The target is a DUF3168 domain-containing protein from Streptomycetaceae, with the sequence: MTTPVGQIPASSIPAARAYLLAQIQANTTADPASPSSELLVCLDEPGPYQPDDIISIGDVHQTYSPEATVGSGGSHWLLETYTITITVDVYRGGDDPAGVFSRARSLADLVVAVVRSDPSLGGAVDRGRPGGVTHEVRWDDEHKGRHCVIEIAIECLKTL
The starting design is a 75-residue minibinder: SDDFDAAAYDLGHDLFDYLLRRLGDDGTLKGKYEFDSPNEARFFFRWDDDDERRSFEYRATLDDDQVVLELVSAS

The predicted pose of the binder on its target:
């Protein structure tokens, strides 16, 4: 039997993810150079609607550690540290790897700007910041086009 | 402020775009950026095609309000 949530502080992760979803949706649009590609901003994986441009607020890689405080009776006993991976996936038919990267980069820049404009993520965390980035541009032979996938780590810290 | 982080972020993307245009269309270019300190970022790039694999490591540091880029290794 688990204890009630009030005895273990609630995780900040749901509020951080909700903030990112709302702000990224508000600050991004479909590509004006390719409006038929559309744009989906979603939590985790997209559902049946999968346009060419997708921003996913996805996997959380989480670590808990004791708060560095004196004594076992301290009021702040848990430091929640985690990374939210945001994935930008842009597909275009044809063979233009630089163009696909250019669009994916523009979306990634807007994601980073959201975080830098309010590192508290609307008060959900003590500090959020853009961390590491990975990306890949590849040919998709099944669909005869190019993908650019950019993963952005948002490093979050909250004392519970 | 994160002026260095923003400049290094842009520099990493510019470098990836540069490599993408020069290494050709037939392979896969992957990049990874790490921002481990307020004044230092590292960029890792890997190009793979059928016959060739190339890797590059760059480091960007803040020196007197300038972002200095250096090639750390290439293989």
């Amino acid at each position: 039997m688990t204890t009630p949530v009030g005895q273990i502080p609630a995780s900040s992760i749901p509020a951080a993810r909700a903030y990112l979803l709302a702000q990224i949706q508000a600050n991004t649009t479909a590509d004006p150079a390719s409006p038929s590609s559309e744009l989906l901003v979603c939590l985790d994986e997209p559902g049946p609607y999968q346009p060419d441009d997708i921003i996913s607020i996805g996997d959380v890689h989480q670590t808990y550690s004791p708060e560095a405080t004196v004594g076992s009776g301290g009021s702040h006993w848990l430091l929640e540290t985690y990374t939210i991976t945001i994935t930008v996936d842009v597909y275009r038919g044809g063979d233009d790897p630089a163009g696909v990267f250019s669009r994916a980069r523009s979306l990634a820049d807007l994601v980073v700007a959201v975080v830098r404009s309010d590192p508290s993520l609307g008060g959900a965390v003590d500090r959020g910041r853009p961390g590491g980035v990975t990306h890949e541009v590849r040919w998709d032979d099944e669909h005869k086009g190019r993908h650019c996938v950019i993963e952005i780590a948002i490093e979050c810290l909250k004392t519970l | 402020s994160d002026d260095f982080d923003a400049a290094a972020y842009d520099l990493g993307h510019d470098l990836f775009d540069y490599l993408l245009r020069r290494l050709g269309d037939d392979g896969t270019l992957k990049g990874k950026y790490e921002f481990d300190s307020p004044n230092e970022a590292r960029f890792f790039f890997r190009w793979d095609d059928d016959d060739e694999r190339r890797s590059f490591e760059y480091r960007a540091t803040l020196d007197d309000d300038q972002v200095v880029l250096e090639l750390v290794s290439a293989s």
Every structure described here is a computed model, and every change in binding is judged from such models rather than measured at the bench.

The first mutant carries F35Y, a substitution on the binder's first strand. The starting design has no reliably predicted placement on the target, so the contacts of F35 cannot be read. If the binder is given F35Y, it will likely bind the target much better. The mutant becomes the working design, and its modelled Y35 rests against the target's G131, a strand residue. Tyrosine keeps the aromatic ring and adds a polar hydroxyl, which may suit the edge of an interface better than a bare ring, though the missing starting pose leaves this uncertain.

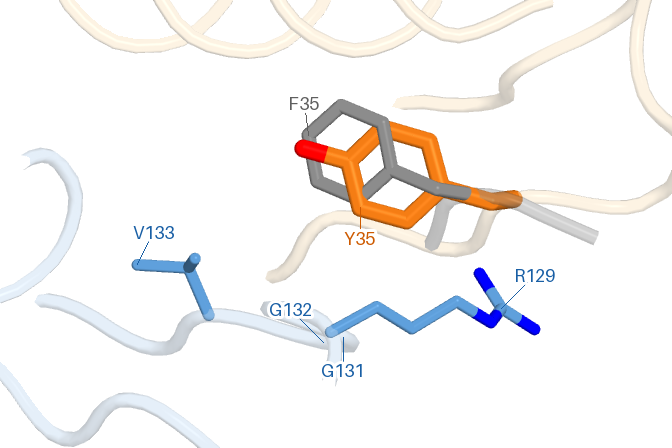
Close-up of F35Y, with the old side chain gray, the new one orange, and target residues R129, G131, G132 and V133 blue. Dashes in these pictures mark polar contacts in a single prediction; the text follows the consensus of the predictions, so the two can differ.

The next mutant carries G12A, on the binder's first helix. In the working design G12 makes no steady contact with the target. Predicted affinity for the target after G12A: improved. The substitution is kept. A12 now lightly meets the target's H135, while elsewhere Y33 gives up its backbone pairing with V133 and its packing on H135, and Y35 gives up G131. The contacts therefore do not account for the gain; a possible reason is that alanine, with its small methyl group, makes a steadier helix than glycine.

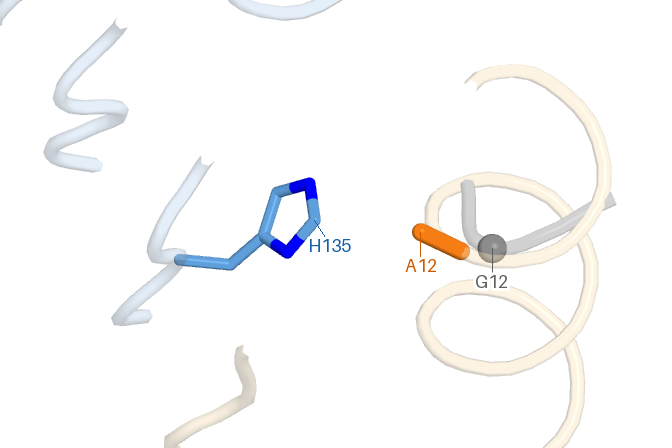
Close-up of G12A beside the target's H135.

K30Y falls on the binder's first strand, where K30 lies along the target's E136, a lysine beside an acidic residue. For this binder, K30Y is predicted to be binding-neutral. The working design stays as it was. Y30 leans on T134 instead of E136, and in the same model Y33 pairs backbone to backbone with V133 and Y35 packs on G131. The loss of a charge-matched neighbour is probably offset by the aromatic ring's new contact and those nearby.

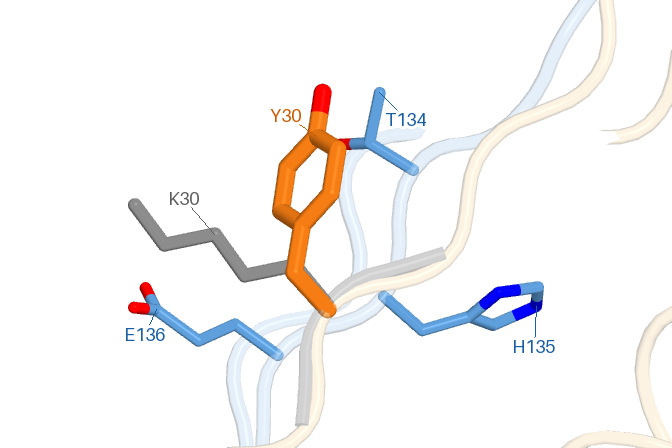
Close-up of K30Y, with target residues T134, H135 and E136.

The next mutant joins F16Y+L29I. F16, on the first helix, packs against the target's F101, H135, E136 and V137; L29, on the first strand, pairs through its backbone with V137. In the presence of F16Y+L29I, predicted binding to the target appears greatly diminished. The working design is retained. The model no longer places the binder with confidence, so no new contacts can be described. Tyrosine's hydroxyl may be unwelcome in a largely nonpolar spot, but the two substitutions came together and their shares cannot be separated.

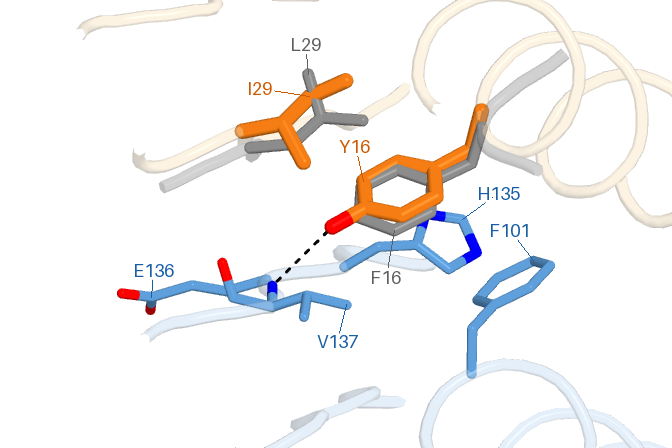
Close-up of F16Y and L29I, with target residues F101, H135, E136 and V137.

Y33G removes a whole side chain from the first strand. In the working design, Y33 packs on the target's V133. The Y33G variant is set against the running best, and its predicted binding to the target is found to be inferior. It is not carried forward. G33 does pair backbone to backbone with V133, H13 gains contact with I150 and Y35 with G132, but Y9 no longer packs on D109 or V133. Glycine has no side chain with which to cover V133, which is a likely part of the loss.

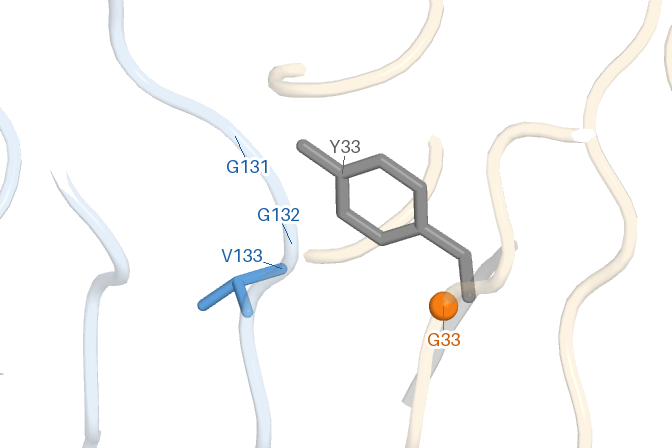
Close-up of Y33G, with target residues G131, G132 and V133.

F16W tests a larger aromatic residue on the first helix. F16 still packs on the target's F101, H135, E136 and V137 in the working design. Under the F16W variant, interaction with the target is predicted to be strongly disfavoured. The working design remains in place. No dependable pose is left from which to read W16's contacts. Since tryptophan is also aromatic and largely nonpolar, its extra bulk is the likeliest problem.

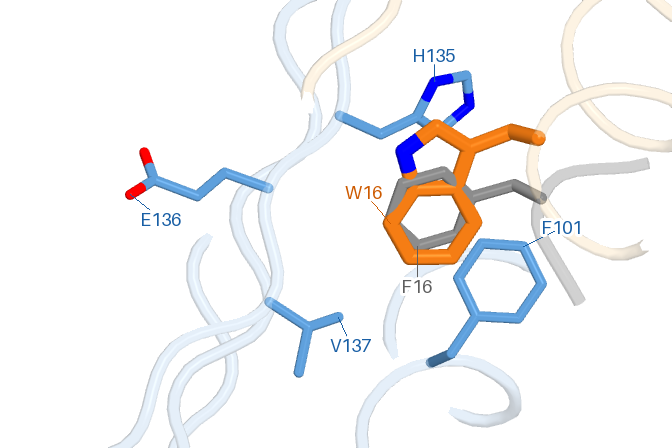
Close-up of F16W, with target residues F101, H135, E136 and V137.

The next mutant combines F16M+L20D, both on the first helix. F16 has the contacts just described, and L20 packs on the target's P97, F101 and V137. If the binder is given F16M+L20D, it will likely bind the target much worse. Neither substitution is kept. The predicted placement is again too uncertain to show what M16 and D20 touch. Putting aspartate's charge among nonpolar neighbours is a plausible cause, although the loss of the ring at position 16 may contribute, and this pair does not tell them apart.

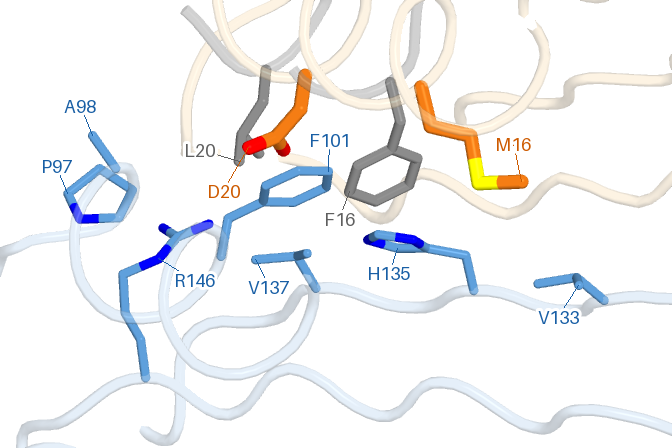
Close-up of F16M and L20D, with target residues including P97, F101, H135 and V137.

R21V is a substitution near the end of the first helix, where R21 only grazes the target's A98. Predicted affinity for the target after R21V: reduced. The working design is unchanged. V21 has no steady contact with the target, while Y33 gains a side-chain hydrogen bond to the backbone of G131. Losing so light a touch hardly explains the result, and the model offers no clearer reason.

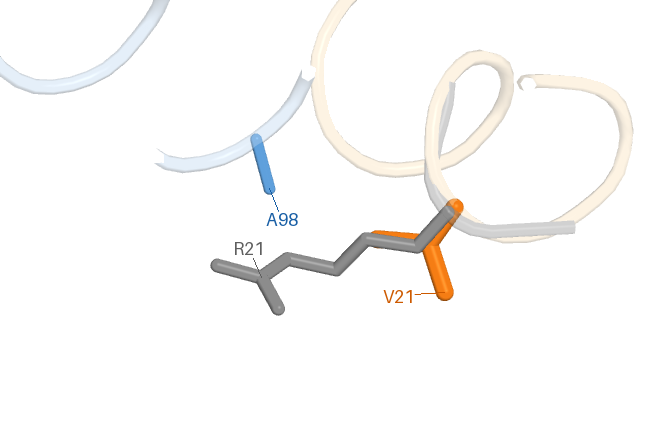
Close-up of R21V beside the target's A98.

K32N shortens a side chain on the first strand and removes its positive charge. K32 packs on the target's T134. For this binder, K32N is predicted to make no real difference to binding. The working design keeps its lysine. N32 still packs on T134, so the same neighbour is covered by a smaller polar residue. T134 is uncharged, which may be why the lysine's charge is not missed.

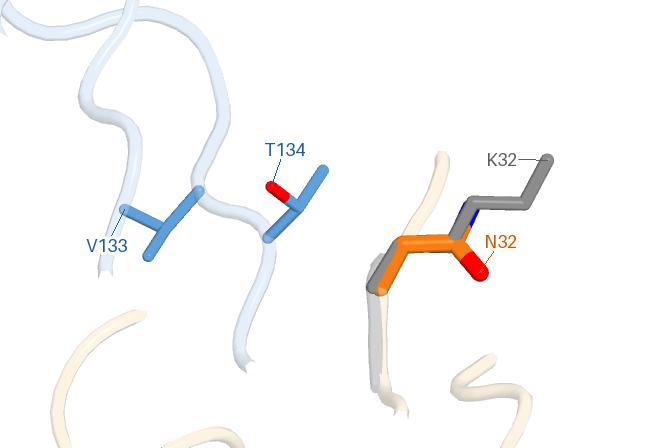
Close-up of K32N, with target residues V133 and T134.

H13D lies on the first helix, in the middle of the contact surface. H13 packs on the target's F101, R105, V133 and H135, and also hydrogen bonds to H135. In the presence of H13D, predicted binding to the target appears severely diminished. The substitution is dropped. The pose loses its confidence, leaving D13 without readable contacts. Aspartate is smaller and has no aromatic ring, so it probably cannot fill the space that histidine covers, even with R105 close by to offer an opposite charge.

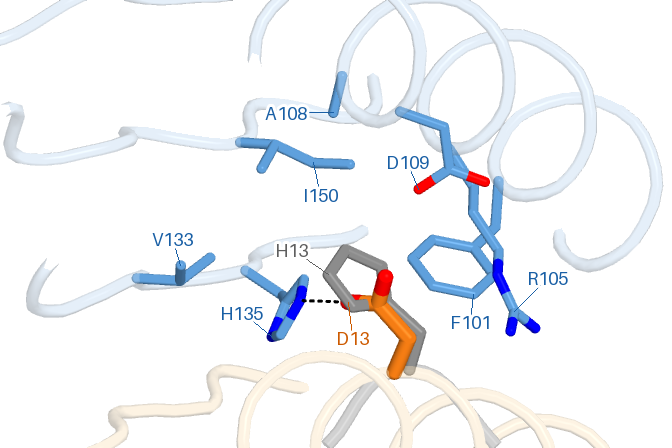
Close-up of H13D, with target residues including F101, R105, V133 and H135.

L29R returns to the first strand, where L29 pairs through its backbone with the target's V137. The L29R variant is set against the running best, and its predicted binding to the target is found to be far inferior. The working design goes forward without it. R29 keeps the backbone pairing with V137, but its positive charge now sits close to the target's R146, and F16 no longer packs on E136. Repulsion between the two arginines is the likely reason.

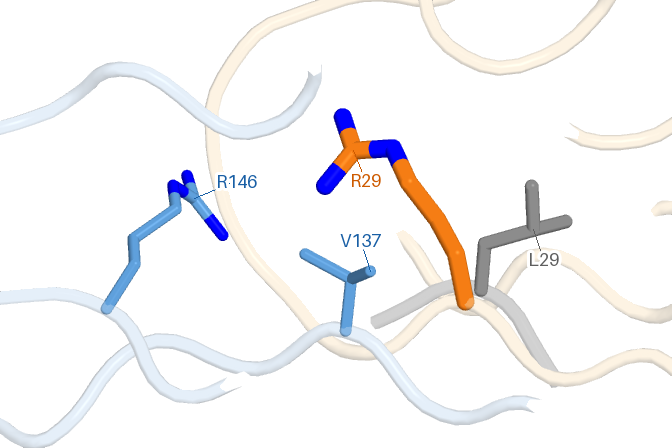
Close-up of L29R, with target residues V137 and R146.

D5E lengthens an acidic side chain near the start of the first helix. D5 forms a salt bridge with the target's R129. Under the D5E variant, interaction with the target is predicted to be essentially unaffected. The working design keeps D5. E5 forms its salt bridge with R116 instead and also packs on P130. The negative charge is preserved and simply finds another arginine, which fits the unchanged prediction.

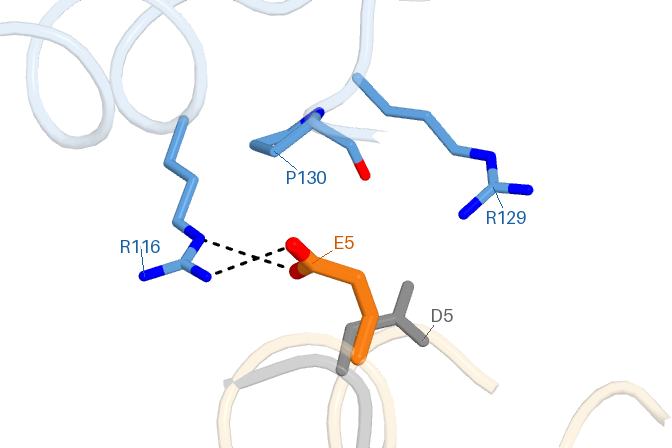
Close-up of D5E, with target residues R116, R129 and P130.

The next mutant carries Y9K+F16W, both on the first helix. The side chain of Y9 hydrogen bonds to D109 and to the backbone of A108 and D109, and it packs on D109, V112 and V133 of the target; F16 packs on F101, H135, E136 and V137. If the binder is given Y9K+F16W, it will likely bind the target much worse. The pair is not adopted. Without a trustworthy pose, K9 and W16 have no contacts to report. F16W alone already gave a large predicted loss, so this mutant says little about lysine at position 9.

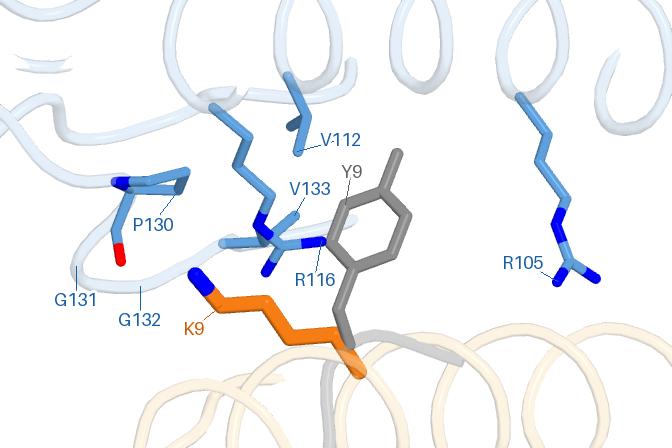
Close-up of Y9K, with the variant laid onto the earlier design's pose and target residues including V112, R116, P130 and V133.

Y9M+D14E again alters two residues of the first helix. Y9 has the hydrogen bonds and packing described above, and D14 forms a salt bridge with the target's R105. Predicted affinity for the target after Y9M+D14E: strongly reduced. The working design is kept. The mutant's placement is not resolved well enough to show new contacts. Methionine cannot supply the hydrogen bonds of tyrosine's hydroxyl, which may matter here, but the longer acid at position 14 could also share the blame.

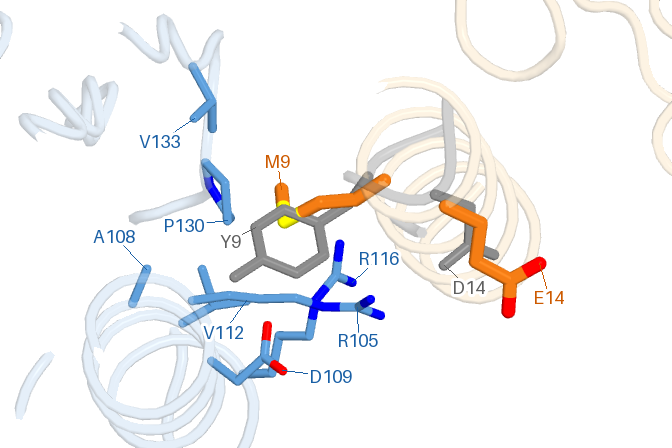
Close-up of Y9M and D14E, with target residues including R105, A108, D109 and V112.

D14Q changes position 14 alone, replacing the acid that bridges to the target's R105 with a neutral, longer side chain. For this binder, D14Q is predicted to hinder binding. D14 therefore stays in the working design. Q14 makes only slight contact with R105, and the salt bridge is gone. Losing the negative charge opposite an arginine is the probable reason.

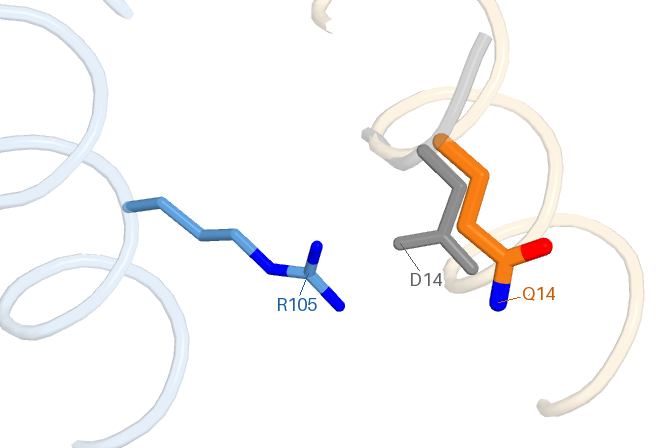
Close-up of D14Q beside the target's R105.

A12K revisits position 12 on the first helix, where A12 touches the target's H135 only lightly. In the presence of A12K, predicted binding to the target appears drastically diminished. Alanine is retained. The model gives K12 no confident position, so its contacts remain unknown. A long, charged side chain probably does not fit where a small one sits close to the target.

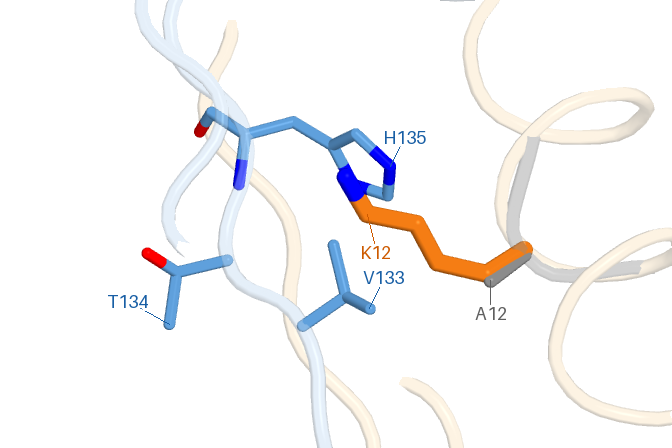
Close-up of A12K, with the variant laid onto the earlier design's pose and target residues V133, T134 and H135.

The next mutant joins D5N+Y33T. D5, on the first helix, holds a salt bridge with the target's R129, and Y33, on the first strand, packs on V133. The D5N+Y33T variant is set against the running best, and its predicted binding to the target is found to be far superior. It becomes the working design. The side chain of N5 hydrogen bonds to R116 and to the backbone of P130, while T33 pairs backbone to backbone with V133. Y35 regains its packing on G131, and Y9 loses V133. Asparagine's polar amide may make up for the lost charge pairing, but nothing here shows how the gain divides between the two substitutions.

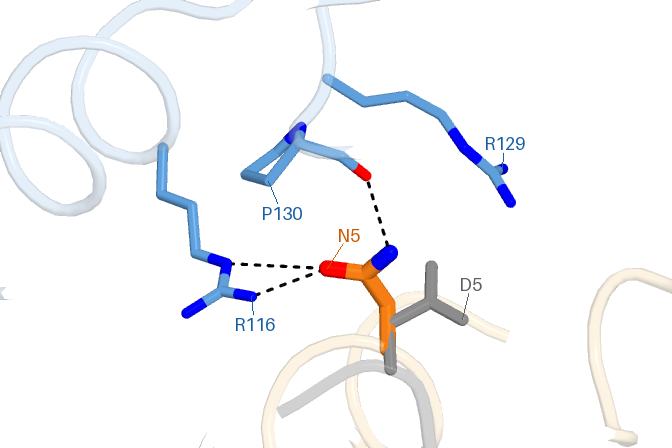
Close-up of D5N, with target residues R116, R129 and P130.

That mutant is the best design overall, predicted to bind far better than the start, and it differs from it by D5N, G12A, Y33T and F35Y: SDDFNAAAYDLAHDLFDYLLRRLGDDGTLKGKTEYDSPNEARFFFRWDDDDERRSFEYRATLDDDQVVLELVSAS

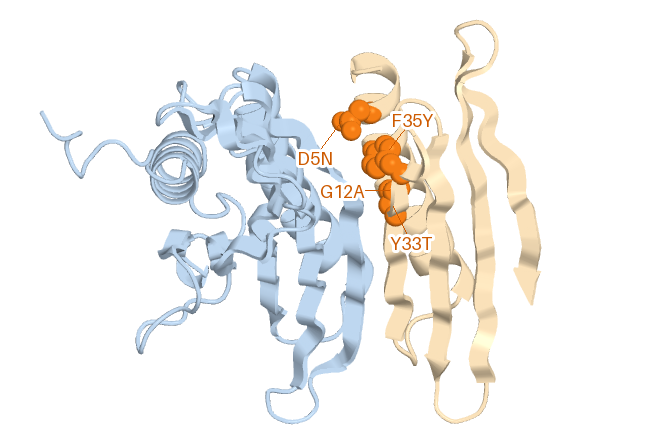
The whole final complex, with the target pale blue, the binder pale orange, and the side chains that differ from the start shown as orange spheres.

Taken together, the predictions favor a binder that offers this target one helix and one strand. On the helix, position 16 wants phenylalanine against F101, H135, E136 and V137: tryptophan alone fails badly, and tyrosine and methionine fail in company with other changes. Leucine at 20 covers P97, F101 and V137, and a charge there is best avoided, though aspartate was tried only in a pair. Histidine at 13 should stay, since aspartate is a poor substitute. Position 12 favors a small residue, with alanine ahead of glycine and lysine far behind. An acid at 14 suits R105, and neutral glutamine is weaker; whether glutamate would serve is unresolved. Tyrosine at 9 makes many contacts, but its replacements were never tested alone.

Position 5 tolerates either acid, and asparagine appears in the best design, so a polar side chain able to reach R116, R129 or P130 seems sufficient.

On the strand, the backbones of residues 29, 31 and 33 pair with V137, H135 and V133. Position 29 should not carry a positive charge, because R146 is near. At 33, glycine is worse than tyrosine, while threonine is promising but was seen only alongside D5N. Positions 30 and 32 are forgiving in the changes tried, and tyrosine at 35 is favored over phenylalanine. The main things to avoid are bulk or charge where the helix sits close, and positive charge beside the target's arginines.